# A minibinder for Vibrio putative fimbrial protein Z

The target is putative fimbrial protein Z, a LuxR/UhpA family transcriptional regulator from Vibrio.

Target sequence: MKKHLNILIADTQPVFREGLDLIIRQRMNVDGIFHADKQTEVFNTLKEKSIDIIIMDIFLLDCNAIQITRTIINRGFDGVIIFLTAQEISNYSALVAKEGARGCLSKREDSRVIVDALITASKGYSVFKKDVTNDRPLLSIREKMVFDYLVKGHCNQEIASLLSLSEKTISTYKCRILRKFNVKSIVEILNITQVEDYCS

Starting binder: SLSLREQFFLKMSDVHDRLVAKVEAEGRSRSEAALVFPVVQMVEPELKKRYLEGPMSEDELVNIVDPYVQEALN

The predicted pose of the binder on its target:
Amino acid sequence: MKKHLNILIADTQPVFREGLDLIIRQRMNVDGIFHADKQTEVFNTLKEKSIDIIIMDIFLLDCNAIQITRTIINRGFDGVIIFLTAQEISNYSALVAKEGARGCLSKREDSRVIVDALITASKGYSVFKKDVTNDRPLLSIREKMVFDYLVKGHCNQEIASLLSLSEKTISTYKCRILRKFNVKSIVEILNITQVEDYCS
Amino acid sequence: SLSLREQFFLKMSDVHDRLVAKVEAEGRSRSEAALVFPVVQMVEPELKKRYLEGPMSEDELVNIVDPYVQEALN
């Protein structure tokens, strides 16, 4: 019945949308592929076109797209919503599933994996990856506060003053952070965080 | 020596890590385990007040926070 699909790509990056459009047309039976970078365009397209799959980034130019997922479904969308993002999917998979999405994948996946997931989703299956999180650790509240100052270049003495804690306590949190990242120095953490910021 | 405030914050970091480990041991996803952070953030101000009036063990703190984590997972 639905052998030829209509797909909406909602993402802020034009080159990514155009590349994904091409790959989909080469490997799937599609009638149309539509583009959006704002929620207004998403809703206008859904009003005017029969869309089978929405491929959605976490952030659009005018919204957090997770927040509109429930609204899309409540307005009668009966197709499939798949999130595809540069963001760390371990933080989002459970949340987007709870809002009604049928999958969450990284933009860093091989294009063949992405297309296979879209085909599987078009058949009615959920396509959440097994929870293989990236290497970024789960920091506690104070570890996150100390981490944020460390990556801004503050020394232990400055952080202790800013948080009203002893330098010994800051050193303890720094050691916990290094252990959780499985690294020996803040320089190694800075390299990791700079790469992630670039890719997001 | 550590003030009661600093003892509390260090214990709460241990509480967070224990609850994350517990959620993961229950077969939950890493995304579900990440819900421990906002749950701890929500309950921590009241727990801090109580701790400063009468220090509690790490086990006692875990037992207080765990039901909130379980509710958030459902």
């Amino acid at each position: 019945m639905k052998k030829h699909l209509n797909i909406l790509i909602a993402d802020t990056q034009p080159v990514f949308r155009e590349g994904l459009d091409l790959i989909i047309r080469q490997r799937m039976n599609v009638d149309g592929i539509f583009h959006a970078d704002k929620q207004t365009e998403v809703f206008n397209t859904l009003k005017e076109k029969s869309i089978d799959i929405i491929i959605m980034d976490i952030f659009l130019l005018d919204c957090n797209a997770i927040q509109i997922t429930r609204t899309i479904i409540n307005r009668g969308f009966d197709g499939v919503i798949i999130f595809l993002t540069a963001q760390e999917i371990s933080n989002y998979s459970a949340l987007v599933a709870k809002e009604g999405a049928r999958g969450c994948l990284s933009k860093r996946e091989d294009s063949r994996v992405i297309v296979d997931a879209l085909i599987t989703a078009s058949k009615g299956y959920s396509v959440f990856k097994k929870d293989v999180t990236n290497d970024r650790p789960l920091l506690s509240i104070r570890e996150k506060m100390v981490f944020d100052y460390l990556v801004k270049g503050h020394c232990n003495q400055e952080i202790a003053s800013l948080l009203s804690l002893s330098e010994k306590t800051i050193s303890t949190y720094k050691c916990r952070i290094l252990r959780k990242f499985n690294v020996k120095s803040i320089v190694e953490i800075l390299n990791i965080t700079q790469v992630e910021d670039y890719c997001s | 020596s550590l003030s009661l405030r600093e003892q509390f914050f260090l214990k709460m970091s241990d509480v967070h890590d224990r609850l994350v480990a517990k959620v993961e041991a229950e077969g939950r996803s890493r995304s579900e385990a990440a819900l421990v952070f906002p749950v701890v953030q929500m309950v921590e101000p009241e727990l801090k007040k109580r701790y400063l009036e009468g220090p509690m063990s790490e086990d006692e703190l875990v037992n207080i926070v765990d039901p909130y984590v379980q509710e958030a997972l459902n």

The structures and binding effects described here, however plausible, are computed rather than measured.

## The start of the binder's first helix

In the first round, predicted binding, given L2M/F9T/S29R, drops sharply, and the variant has no reliable pose. In the parent, binder Phe9 lies against target Arg142 and Leu165, and its backbone hydrogen-bonds to Tyr173. The binder's loop residues do little: Leu2 grazes the target and Ser29 makes no lasting contact. Exchanging a broad ring for a small threonine is the likeliest cause, though the three mutations are not separated.

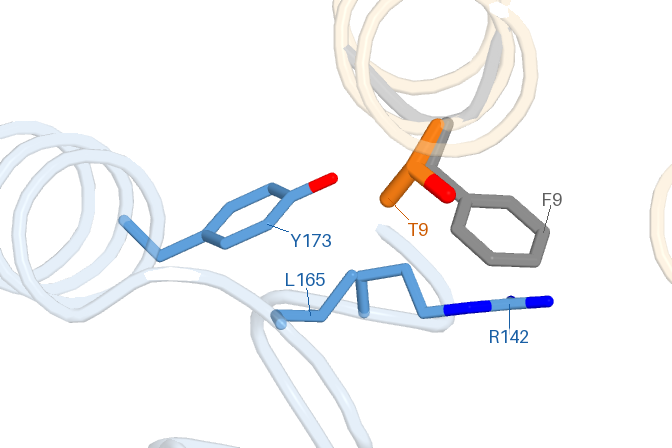
F9T by target Arg142, Leu165 and Tyr173, with the old side chain gray, the new one orange and target residues blue. Each close-up shows one of several predicted models, with close polar atoms joined by dashes; only those that persist from model to model count as bonds in the text.

With E6D as its only mutation, the binder is expected to underperform the parent badly. Binder Glu6 rests on target Leu165 and hydrogen-bonds to Thr169 and to both the backbone and side chain of Ser166. Aspartate keeps the charge but is one carbon shorter, and no convincing complex emerges. In this parent, the shorter reach may make those bonds harder to form.

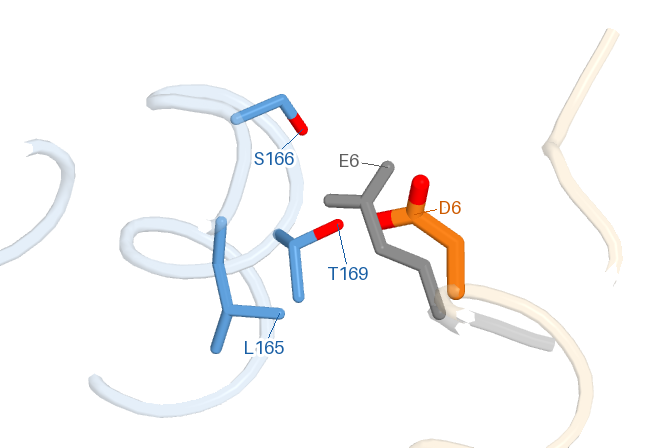
E6D beside target Leu165, Ser166 and Thr169.

## The second helix and the polar contacts of the first

Following S31Q, the modelled complex shows essentially unchanged binding. Ser31, on the binder's second helix, only brushes target Asp131, whereas the longer glutamine reaches a hydrogen bond with Asn134. Such a bond may do little more than replace one to water. The starting design remains the parent.

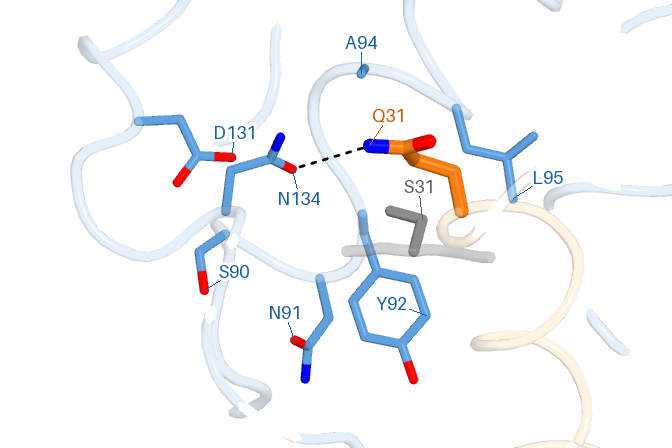
S31Q among target residues including Asp131 and Asn134.

Consider E6T/S13D/R30L. Relative to the parent, predicted affinity is lowered. Binder Thr6 loses the glutamate's hydrogen bonds and only skims target Leu165 and Thr169. Binder Asp13 keeps the serine's bond to target Ser140 and adds packing there and on Tyr173. Binder Leu30 lies against target Asn134 and Leu138 but cannot make the arginine's bond to the Arg136 backbone. The backbones of binder Phe9 and Leu10 also lose their bonds to target Tyr173. The added packing apparently fails to repay these polar losses.

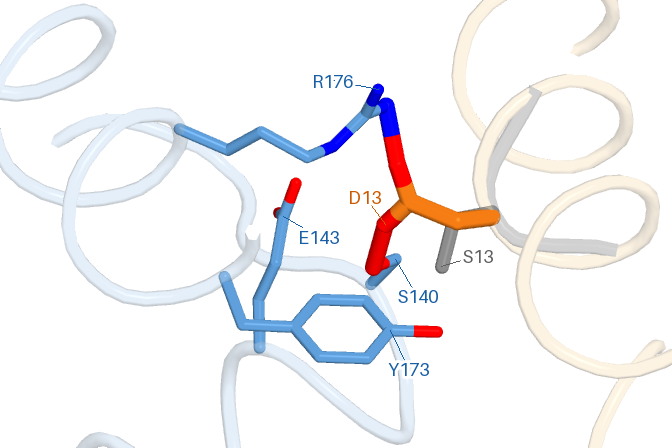
S13D with target Ser140, Glu143, Tyr173 and Arg176.

E6L leaves the design a much weaker binder in the prediction, with no dependable pose. Leucine could in principle cover target Leu165, but its side chain offers no hydrogen bond to Ser166 or Thr169. This suggests that the site needs a polar acceptor more than a greasy surface.

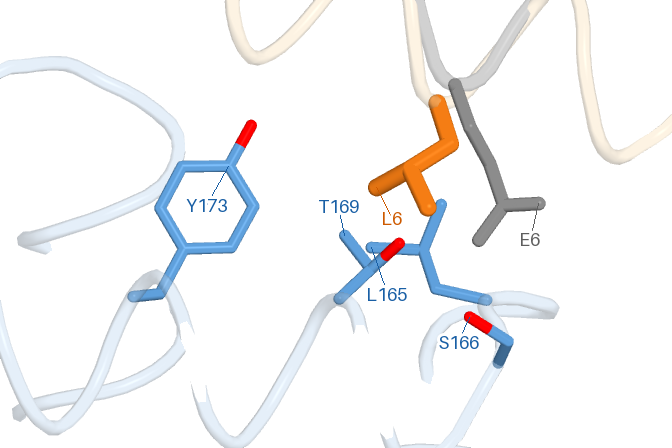
E6L near target Leu165, Ser166, Thr169 and Tyr173.

## Around target Leu138 to Ile141

The computed binding call for E6D/H16Y/F37Y is a gain, and this variant becomes the parent. Binder Tyr16 retains the histidine's packing on target Leu138 and Ser140, extends it to Leu139, and hydrogen-bonds to the Leu139 backbone. Binder Tyr37 stays on target Ser140 and Ile141 but gives up the phenylalanine's contact with Lys144. Elsewhere, binder Arg30 settles against target Asn134, while binder Val20 eases away from Leu138.

Asp6 now makes the same contacts that Glu6 did, although E6D alone is strongly unfavorable. One or both tyrosines probably stabilize the complex enough to accommodate the shorter acid. A mutation's effect can depend on its companions.

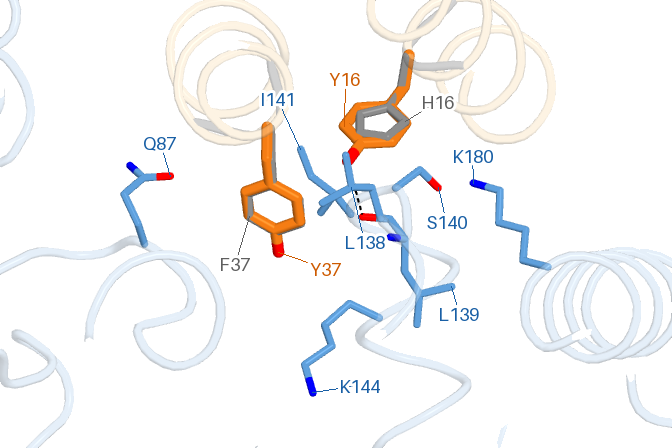
H16Y and F37Y with nearby target residues, including Leu138, Leu139, Ser140, Ile141 and Lys144.

Modelled binding, given L10V/V20I/L35R, falls steeply, and no well-defined complex forms. In the parent, binder Leu10 sits against target Thr169, Thr172 and Tyr173. Valine is shorter and less favorable in a helix, so it may fill this site poorly. Binder Val20 and Leu35 hardly meet the target, but replacing them could disturb the binder's own fold.

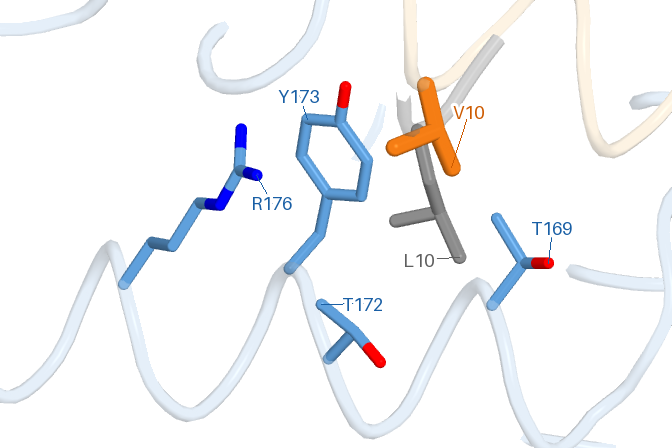
L10V facing target Thr169, Thr172, Tyr173 and Arg176.

As long as D6E/S31E/Y37R is included, the binder is predicted to fall far short of the parent, and its placement is uncertain. Glu6 already fits the starting design, so suspicion falls mainly on the other two mutations. Both put a charge where the parent has packing: binder Ser31 now rests on target Leu95, and binder Tyr37 on Ser140 and Ile141.

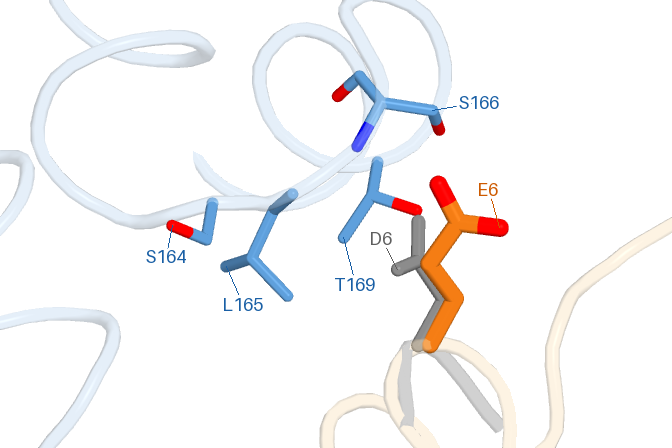
D6E next to target Ser164, Leu165, Ser166 and Thr169.

Following A34E, the complex shows improved predicted binding, and the mutation is carried forward. Binder Ala34, on the second helix, lightly touches target Tyr92 and Leu138, and the glutamate merely grazes Leu138. These contacts do not explain the gain. Binder Asp17, however, acquires a salt bridge to target Arg176, so the effect may be indirect, through a small shift in how the helices sit.

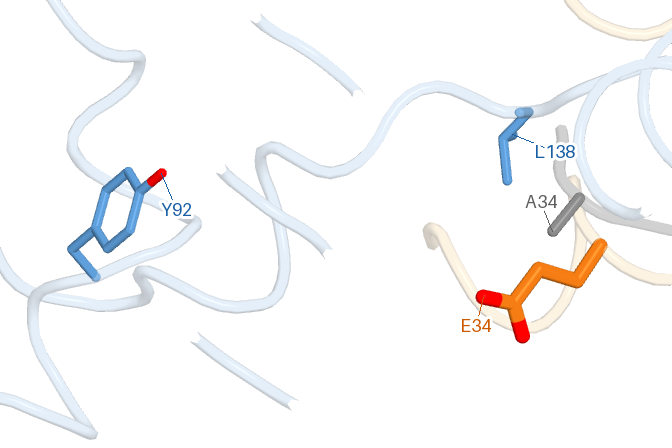
A34E near target Tyr92 and Leu138.

## The polar network from target Ser140 to Lys180

Consider D6W/D17Q/R30T. Computed affinity is greatly lowered relative to the parent, and no trustworthy pose remains. Tryptophan puts a bulky ring where binder Asp6 bonds to target Ser166 and Thr169. Glutamine removes binder Asp17's like-charge clash with target Glu143, but also the charge that pairs with Arg176 and Lys180. Threonine is probably too short to match binder Arg30's bonds to the target backbone at Asn134 and Arg136. Any of these could account for the loss.

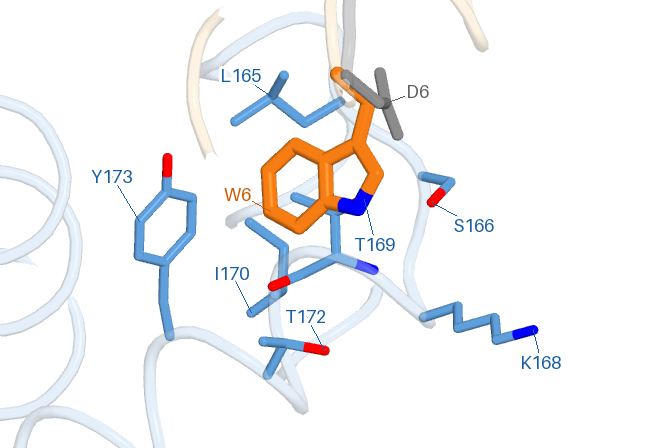
D6W among target residues including Leu165, Ser166 and Thr169.

S13N leaves the binder far weaker by prediction. Binder Ser13 hydrogen-bonds to target Ser140 and Tyr173. Asparagine keeps the first bond, trades the second for one to Glu143, and presses on Glu143 and Tyr173. Binder Glu34 moves onto target Leu138, but binder Asp6 loses its packing on Thr169 and binder Asp17 its bridge to Arg176. The larger side chain seems to nudge the helix out of place, so more local contact need not mean a better fit.

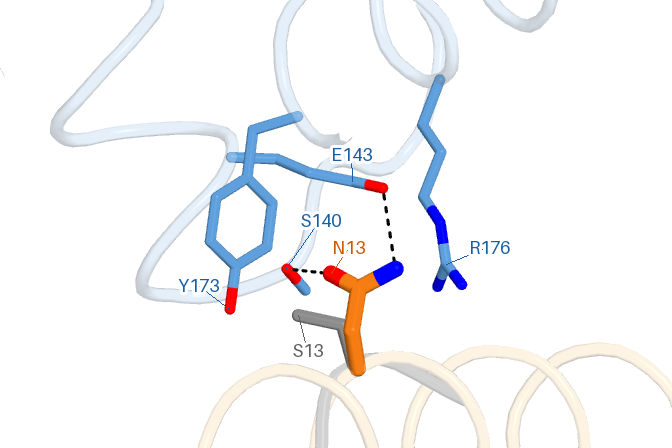
S13N amid target Ser140, Glu143, Tyr173 and Arg176.

The predicted binding call for D14N/Y16H/Y37F is a large loss. Binder Asn14 reduces a salt bridge with target Arg176 to a hydrogen bond, and binder Asp17 loses its bridge to the same arginine. Binder His16 gives up both the packing and the backbone bond at target Leu139. New packing appears, with binder Phe37 reaching target Asn91 and Lys144, Pro38 reaching Asn91, and Glu34 reaching Leu138, yet it does not compensate. The result supports the value of the tyrosines, though D14N may share the blame.

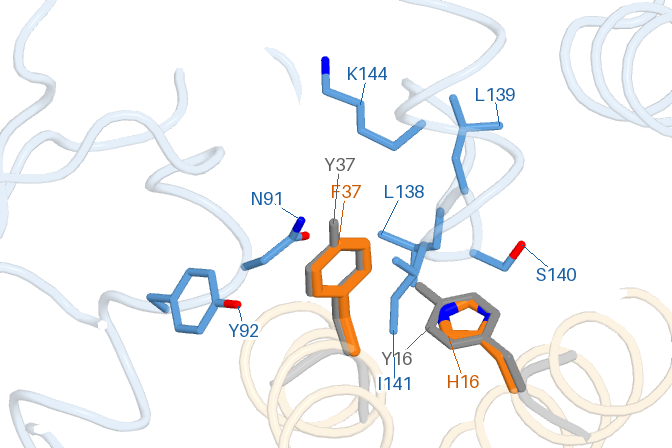
Y16H and Y37F with target residues including Asn91, Leu138, Leu139, Ile141 and Lys144.

## The target surface from Leu163 to Tyr173

Expected binding, given L10Y/R30E/Q41I, drops markedly, with no credible pose. Tyrosine may be too large for binder Leu10's place against target Thr169, Thr172 and Tyr173. Glutamate cannot donate the hydrogen bonds that binder Arg30 offers the target backbone. Isoleucine at binder position 41 looks compatible with its partner, target Ile141, but its own effect is hidden by the other mutations.

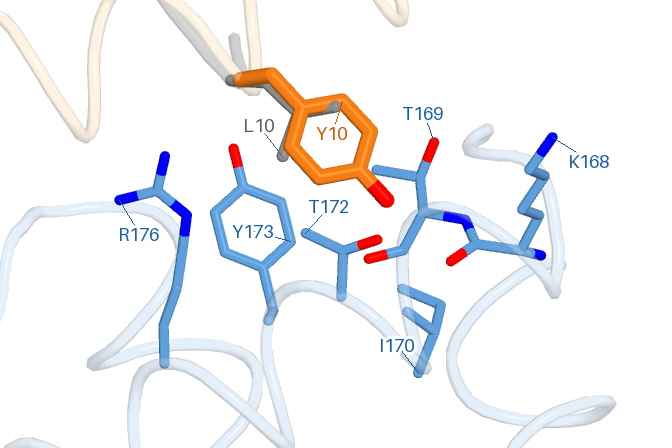
L10Y with target residues including Thr169, Thr172 and Tyr173.

As long as R5K/L10W/D14N is included, the binder is expected to trail the parent by a wide margin, and it finds no settled position. Lysine keeps binder Arg5's charge but lacks the forked head that can bond to the backbone of both target Leu163 and Ser164. Tryptophan may crowd binder Leu10's site, and asparagine again removes a charged partner of target Arg176. No single cause can be assigned.

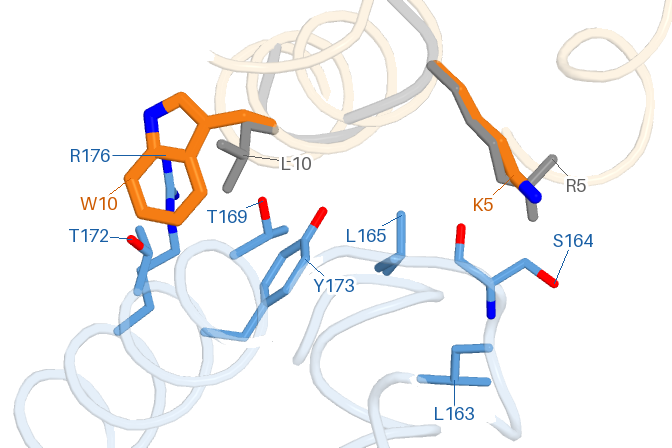
R5K and L10W along target residues including Leu163, Ser164, Thr172 and Tyr173.

Following R5T, predicted binding is about the same, and the parent is kept. Binder Thr5 loses both backbone hydrogen bonds, to target Leu163 and Ser164, and only brushes Leu165. Those bonds therefore appear dispensable, which also makes R5K an unlikely main cause of the preceding loss.

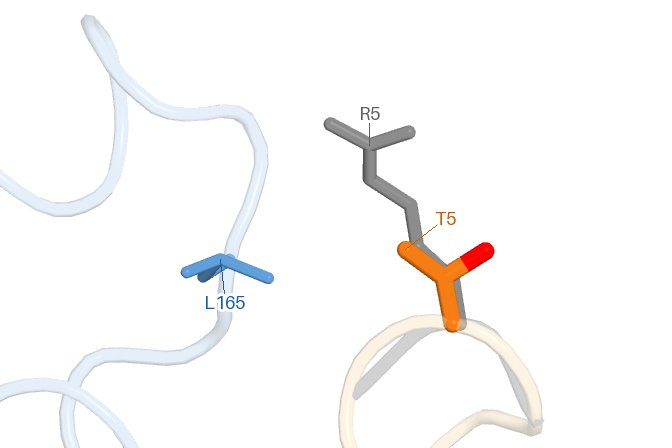
R5T beside target Leu165.

Consider D6S/R30D/E34T. Against the parent, modelled affinity is sharply lowered and the binding mode is unresolved. Serine is polar but probably too short to reproduce binder Asp6's bonds to target Ser166 and Thr169. Aspartate removes binder Arg30's reach and hydrogen-bond donors, and threonine replaces the beneficial Glu34. Their separate costs are unknown.

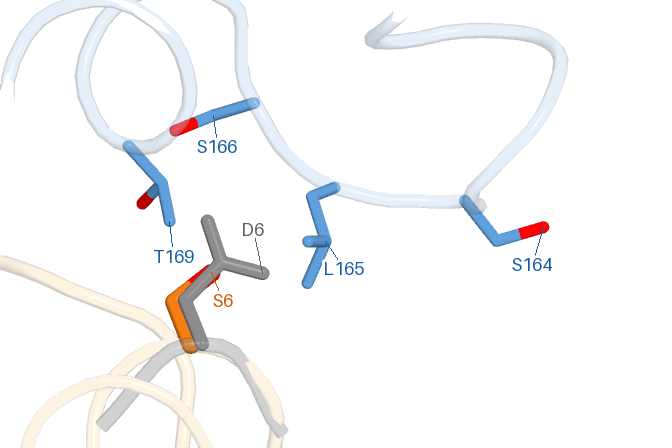
D6S by target Ser164, Leu165, Ser166 and Thr169.

## What the target asks of a binder

The best design carries E6D/H16Y/A34E/F37Y. It has a confidently modelled interface and is predicted to bind far better than the starting design.

Final binder: SLSLRDQFFLKMSDVYDRLVAKVEAEGRSRSEAELVYPVVQMVEPELKKRYLEGPMSEDELVNIVDPYVQEALN

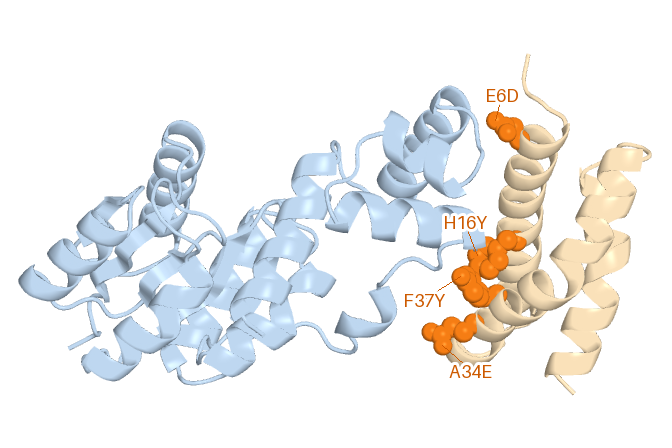
The final complex, with the target pale blue, the binder pale orange and side chains that differ from the start as orange spheres.

On the binder's first helix, the predictions favor an acid at position 6 to bond with target Ser166 and Thr169, with aspartate succeeding only alongside the two tyrosines. They favor a small serine at 13, between target Ser140 and Tyr173. Evidence from combined mutations also points to keeping binder Phe9 against target Arg142, Leu10 against Thr169, Thr172 and Tyr173, and the acids at 14 and 17 facing Arg176 and Lys180.

Along target Leu138 to Ile141, the favored design places tyrosines at binder positions 16 and 37, though their contributions are not separated. Binder Arg30 donates hydrogen bonds to the target backbone nearby, and Glu34 helps despite little direct contact. Binder Val40 and Gln41 on target Ile141, and binder Glu44 paired with target Arg142, complete the interface but are not tested individually.

Binder positions 5 and 31 each tolerate a substitution without predicted benefit. The predictions argue against losing the acid at 6 or enlarging Ser13 and, less directly, against resizing Leu10, neutralizing the acids that face target Arg176, or replacing Arg30.